# A nanobody against a ribonuclease P protein

A phenylalanine on a helix marks this site on the ribonuclease P protein component of a Flavobacteriaceae bacterium. Around it lie helical lysines, an aspartate, strands bearing isoleucines and an arginine, and a lysine-rich loop. Every structure and outcome here comes from prediction, not experiment.

Target sequence: MIALHKLKKKSSFDNLFKLGKRFNNDHFSVITLKNNDGNSFYYAVIVSKKNIPLAVNRNKIKRRMRQAVIELYSKFDVSHSSNLFIYNSKETLEFKEIQKKISLLFKKL

Starting nanobody: QVKLEESGGGSVQAGGSLRLSCAASGHTSGVYVMGWFRQVPGKEREGVARILTGVDMAWYADSVRDRFTISQDNAKNTVYLQMNSLKLEDTAIYYCTLDRNLNLYEASPAAVWGQGTQVTVSS

Modelled complex:
């Protein structure tokens, strides 16, 4: 099973935005780039304060997204890659909905 | 539909500064990329700086890194480009873009483009 790490390096984010493939659904987007970093599945989550103005709600959504990624990456045959998950909804979704929508993005990775 | 209103262009001597503004109106909900491309007549347009709305995540072309700063005012749906230490080669038409295909480097076919604003740097 490929190791899971948080994406941290600025150059890795730059490469993601430059070269990454994009997949979307109703409430989420992912930008993914195979072999961008080392031999792991790297991830980050983003919640726009334009969509979710209150920090407490953004932090709640971020925690739910991270937990969903942690649970789902072991259930799919993922690649060594860098992955940016973007929340694109004004609604504060519950964990089950977040997990469902992120799982649909995992199917495309 | 989205409309882009640009301002802030003009003429300046080398070493000077200008600040461009771009305000989005209309259907501006969701996360998108805003920023600038520039074009010297007879050449292909190139990306300058772009930012993901509502997030402090920006990209800069190498030629402008450390001289230009992109920022945003989400309440006004407006992005700003602070251009410092301007050089003769920064002379171009600067086009604001808004793009829901979250690519900081390229504009998608569905990108919305502003009318363009002339920036002229003289010696």
């Amino acid at each position: 099973m490929i190791a899971l790490h948080k994406l941290k390096k600025k150059s890795s984010f730059d490469n993601l935005f430059k070269l990454g493939k994009r997949f979307n659904n109703d409430h989420f987007s992912v930008i993914t780039l195979k072999n961008n970093d080392g031999n792991s599945f790297y991830y980050a989550v983003i919640v726009s304060k334009k969509n979710i103005p209150l920090a407490v709600n953004r932090n709640k959504i971020k925690r739910r997204m991270r937990q969903a990624v942690i649970e789902l990456y072991s259930k799919f045959d993922v690649s060594h890659s860098s992955n940016l998950f973007i929340y694109n909804s004004k609604e504060t979704l519950e964990f089950k909905e977040i997990q469902k929508k992120i799982s649909l993005l995992f199917k495309k990775l | 539909q989205v409309k882009l209103e640009e301002s802030g262009g003009g003429s300046v001597q080398a070493g000077g500064s200008l600040r461009l503004s771009c305000a989005a109106s209309g259907h501006t909900s969701g996360v998108y990329v805003m920023g600038w491309f520039r074009q010297v007549p007879g050449k292909e347009r190139e990306g300058v700086a772009r930012i993901l709305t509502g997030v402090d995540m920006a990209w800069y072309a190498d030629s402008v890194r450390d001289r230009f700063t992109i920022s945003q005012d989400n309440a006004k749906n407006t992005v700003y480009l602070q251009m410092n230490s301007l050089k003769l080669e920064d002379t171009a038409i600067y086009y604001c873009t808004l793009d829901r295909n979250l690519n900081l480097y390229e504009a998608s076919p569905a990108a919305v483009w502003g009318q363009g604003t002339q920036v002229t740097v003289s010696s």

Numbering runs sequentially along each chain, not by an antibody scheme. Mutations are always in the binder, and each variant is compared with the current lead, initially the starting nanobody.

## The helix face and its surroundings

Is Y105V, in CDR3, likely to gain or lose affinity?

Result: Likely neither; predicted affinity holds, and the lead stays. Tyrosine lies against the target's D14, F17 and K18 and hydrogen-bonds to the D14 backbone. Valine keeps only K18, suggesting the ring contributes little overall.

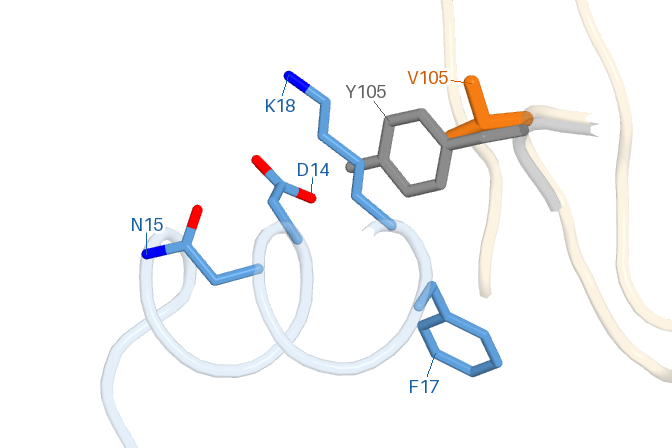
Y105V near target D14, F17 and K18, with the old side chain gray, the new one orange and target residues blue. These views use one predicted model apiece and draw its polar contacts as dashes; the discussion ignores those that don't recur across predictions.

How does M57V/L102W/L104I alter recognition of the target?

Result: Predicted recognition worsens sharply. In the lead, CDR2's M57 covers target F13, F17 and I46, while in CDR3 the L102 backbone bonds to R22 and L104 touches F17. The variant has no reliable placement, and no single mutation can be blamed.

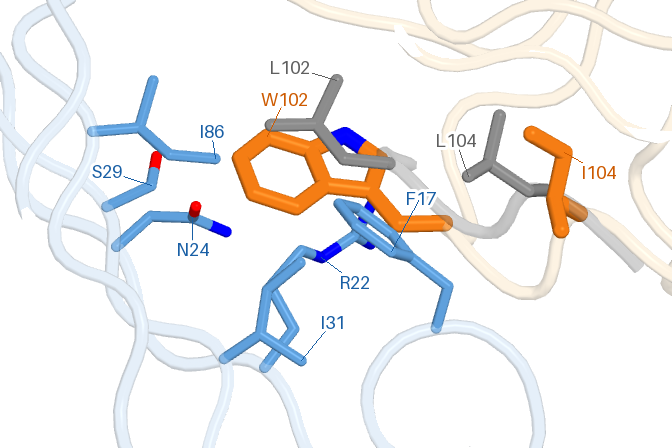
L102W and L104I near target F17, R22, I31 and I86.

Does Y32E/M57Y make this a weaker binder?

Result: Not weaker; predicted to be stronger, and it becomes the lead. In CDR1, E32 replaces tyrosine's hydrogen bond and packing at target K50 with a salt bridge. Y57 gives up I46 but keeps F13 and F17, adding hydrogen bonds to the D14 side chain and the K10 and D14 backbones. Both changes make chemical sense, though their shares are unknown.

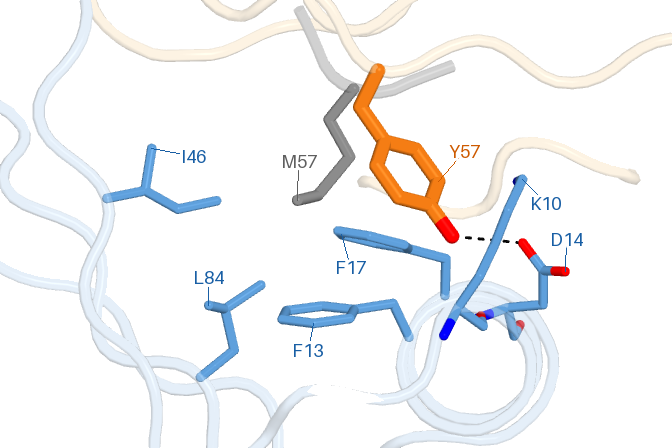
M57Y among target K10, F13, D14, F17 and I46.

## Around the lysine loop

Is G30T/G54E an upgrade?

Result: No, a large predicted downgrade, without a dependable pose. In the lead, G30 of CDR1 bonds through its backbone to target N51, and G54 of CDR2 pairs backbones with K49. Such close approaches may leave little room for side chains.

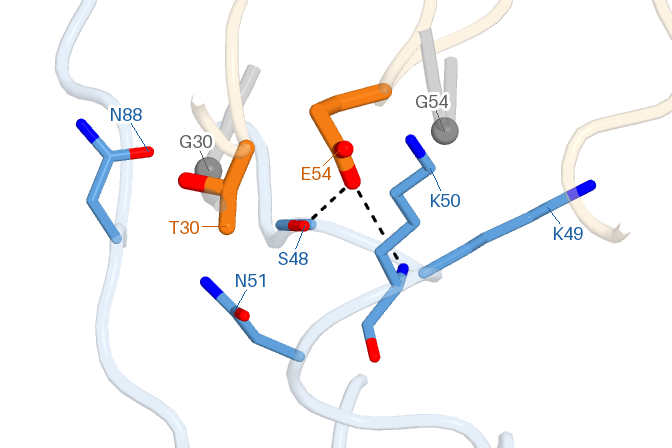
G30T and G54E beside the target loop from S48 to N51.

Does T28S/S29A/L52K raise binding?

Result: It doesn't; predicted binding falls steeply, and the model cannot settle on a complex. CDR1's T28 and S29 only graze the target's lysine loop, whereas CDR2's L52 rests on F17. A charge in that hydrophobic spot is a plausible, unproven culprit.

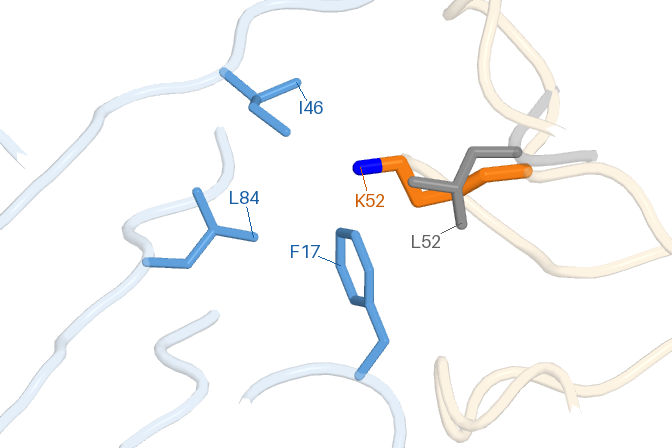
L52K near target F17, I46 and L84.

## CDR2 and CDR3 across the helix and strands

Is Y57K/N101W likely to gain or lose affinity?

Result: Likely to lose affinity, so the lead stays. K57 forms a salt bridge with target D14 and still touches F17, but loses F13 and the bonds to the helix backbone. In CDR3, W101 abandons asparagine's hydrogen bond to R22. The new charge pair apparently cannot cover these losses.

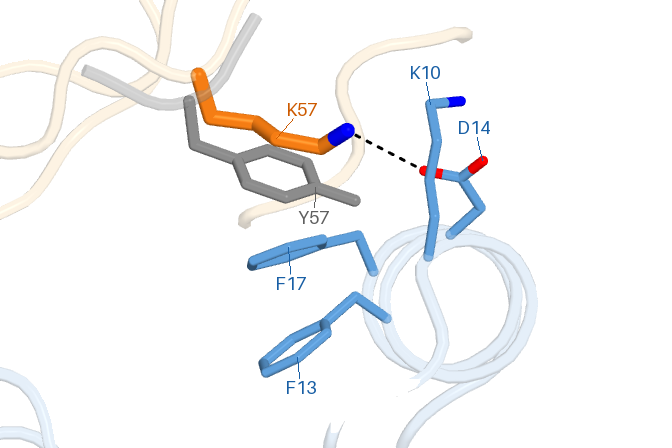
Y57K near target K10, F13, D14 and F17.

How does L102S alter recognition?

Result: Predicted recognition worsens. Leucine contacts target I31 and bonds through its backbone to R22; serine merely brushes R22, and binder N101 loses its bond there too. Leucine's bulk probably helps seat CDR3.

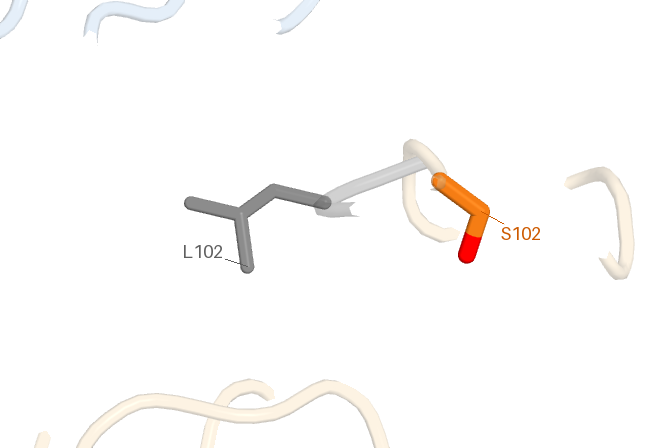
L102S, with the old binder laid onto the new pose and no target residue close enough to draw.

Does G30V/Y57M/Y105W weaken the binder?

Result: Yes, a weaker binder is predicted. V30 trades a backbone bond to target N51 for packing against N51 and N88. M57 regains I46 but forfeits tyrosine's hydrogen bonds, and W105 keeps K18 without F17. Losing those polar links may explain the decline.

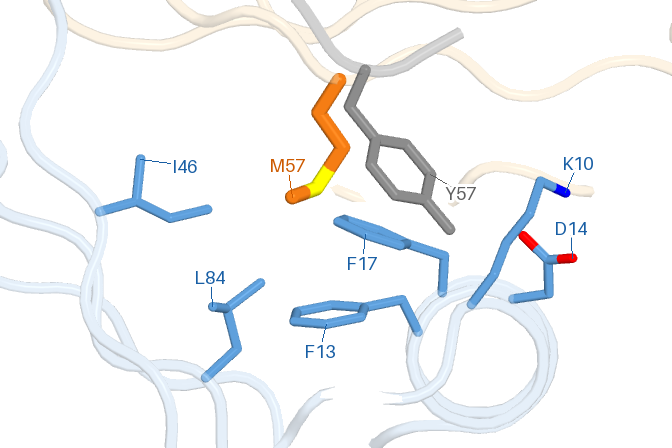
Y57M among target K10, F13, D14, F17 and I46.

Is A58S, in CDR2, an upgrade?

Result: No, more of a predicted sidegrade, and it is not kept. Alanine scarcely reaches target K10, and serine finds no lasting partner, so little changes.

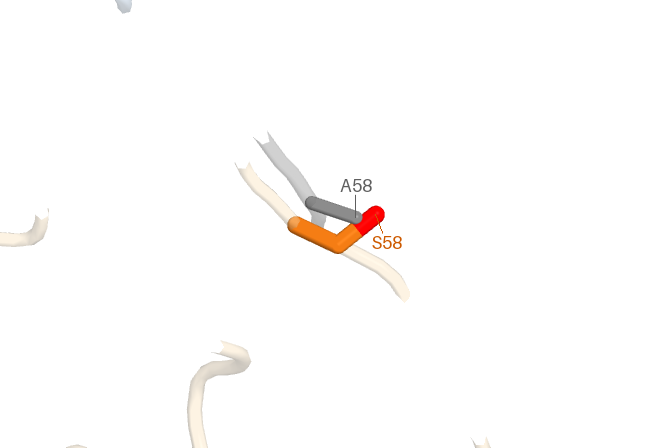
A58S, with no target residue close enough to draw.

Does Y57H raise binding?

Result: It doesn't; it lowers predicted binding. Histidine retains target F17 but loses F13 and the hydrogen bonds to K10 and D14. This lone mutation suggests that a ring is not enough: tyrosine's reach and hydroxyl seem to matter.

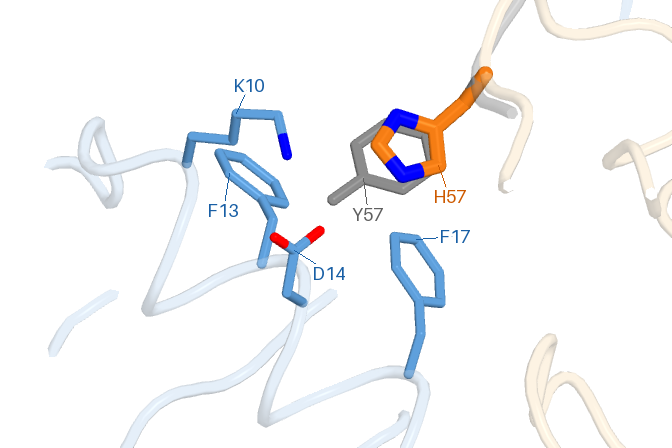
Y57H near target K10, F13, D14 and F17.

Is G54R/L102F/L104F likely to gain or lose affinity?

Result: Likely to lose a great deal, with no credible pose predicted. All three mutations add bulk where the lead already meets the target: G54 at K49, L102 at R22 and I31, and L104 at F17. Crowding is possible, and arginine also brings positive charge toward the lysines.

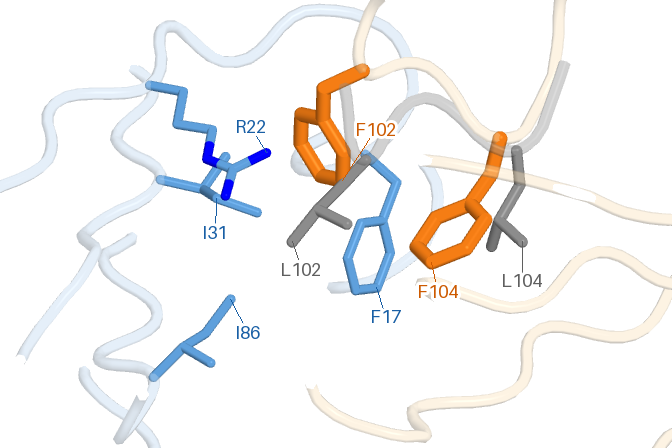
L102F and L104F near target F17, R22, I31 and I86.

How does D56L/Y105L alter recognition?

Result: Predicted recognition worsens. CDR2 loses the salt bridge from D56 to target K49, and L105 touches K18 but no longer F17. Since valine was tolerated at 105 earlier, the missing charge pair is the likelier cause, though it is not tested alone.

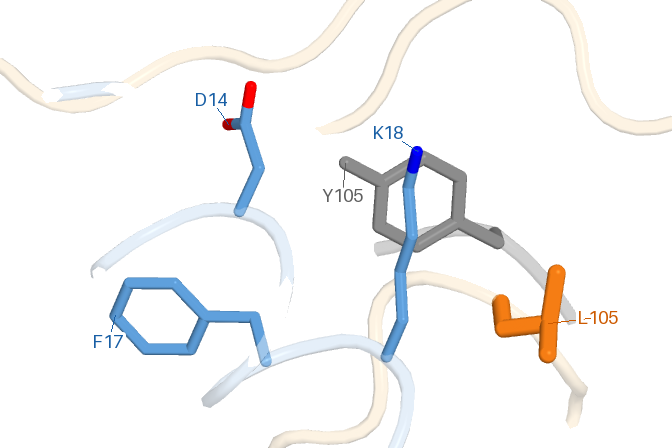
Y105L near target D14, F17 and K18.

## The rim of the site

Does T53I/N103D/A111Q make a weaker binder?

Result: Yes, far weaker in the prediction, with no trustworthy pose. In the lead, CDR2's T53 skims target S48 and K50; in CDR3, N103 bonds to the K18 backbone and A111 has no regular partner. These light contacts do not explain so large a drop.

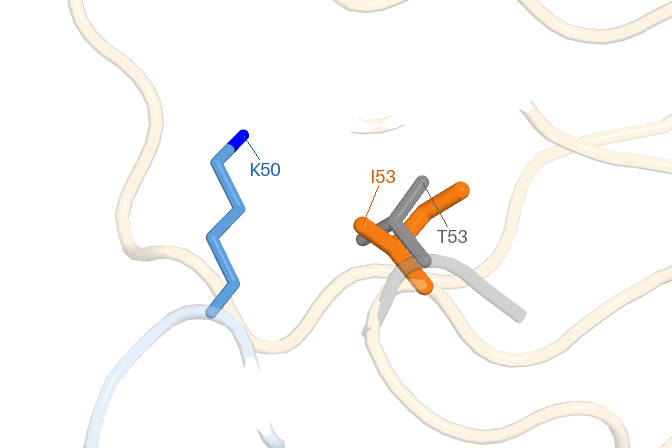
T53I beside target K50.

Is Y105Q an upgrade?

Result: Yes, a predicted upgrade and the new lead. Glutamine only brushes target D14 and K18, giving up tyrosine's packing on F17 and K18. Binder L102 now reaches F17, R100 takes over from N101 and L102 in bonding to R22, and the A58 backbone bonds to K10. The gain seems to come from this resettling.

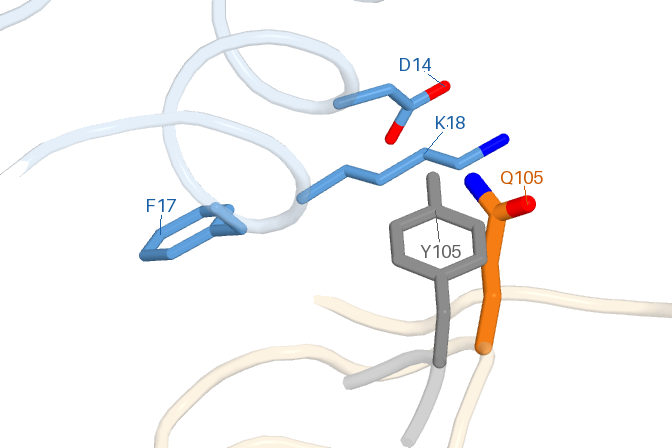
Y105Q near target D14, F17 and K18.

Does E32S/L104Y/Q105L raise binding?

Result: It doesn't; predicted binding drops sharply, and no convincing complex emerges. The variant removes E32's salt bridge partner charge for target K50, enlarges the side chain resting on F17 and makes position 105 hydrophobic. Any of these could contribute.

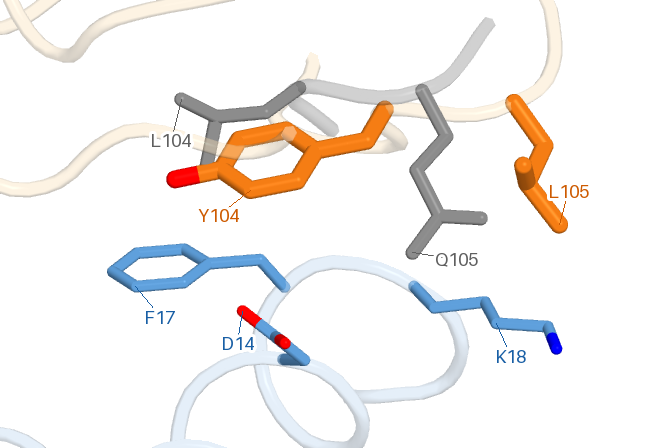
L104Y and Q105L near target D14, F17 and K18.

Is V31L/A58S/E106S likely to gain or lose affinity?

Result: Likely to gain affinity, and it takes the lead. In CDR1, L31 packs against target I86, which valine hardly reached. S58 keeps the backbone bond to K10, and S106 in CDR3 drops a faint K18 contact. Binder Y57 gains a bond to K10, while D56 loses its K49 salt bridge. Leucine's reach is an appealing explanation, but it is not isolated.

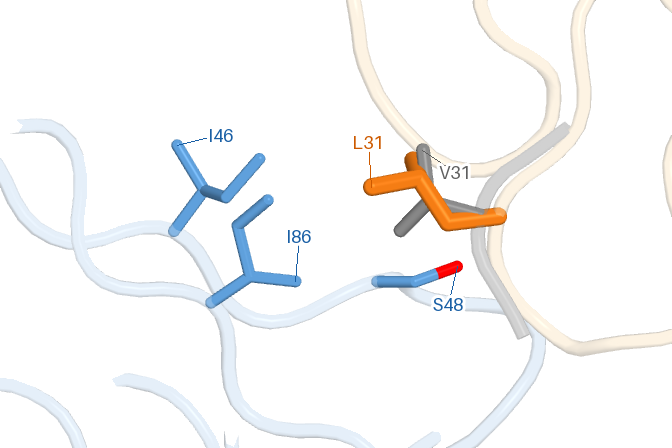
V31L near target I46, S48 and I86.

## What the target asks of a binder

The best design carries V31L/Y32E/M57Y/A58S/Y105Q/E106S. It is predicted to bind far better than the start, with moderate confidence in its interface.

Final nanobody: QVKLEESGGGSVQAGGSLRLSCAASGHTSGLEVMGWFRQVPGKEREGVARILTGVDYSWYADSVRDRFTISQDNAKNTVYLQMNSLKLEDTAIYYCTLDRNLNLQSASPAAVWGQGTQVTVSS

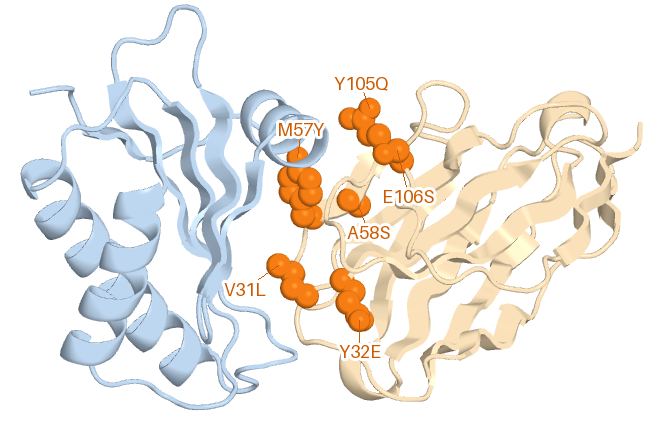
The final complex, with the target pale blue, the binder pale orange and side chains that differ from the start as orange spheres.

The predictions favor surrounding target F17 with binder leucines at 52, 102 and 104, plus a tyrosine at 57 that also covers F13 and hydrogen-bonds to K10 and D14. Toward the strands and loop, they favor leucine at 31 against I86, glutamate at 32 opposite K50, and glycine at 54 for backbone pairing with K49. At 105, polar glutamine is preferred to tyrosine, despite touching less.

Single mutations argue against histidine at 57 and serine at 102. More tentatively, because the evidence comes from combined mutations, avoid replacing G30 or G54, putting charge at 52, leucine at 56, or aromatic bulk at 102 and 104.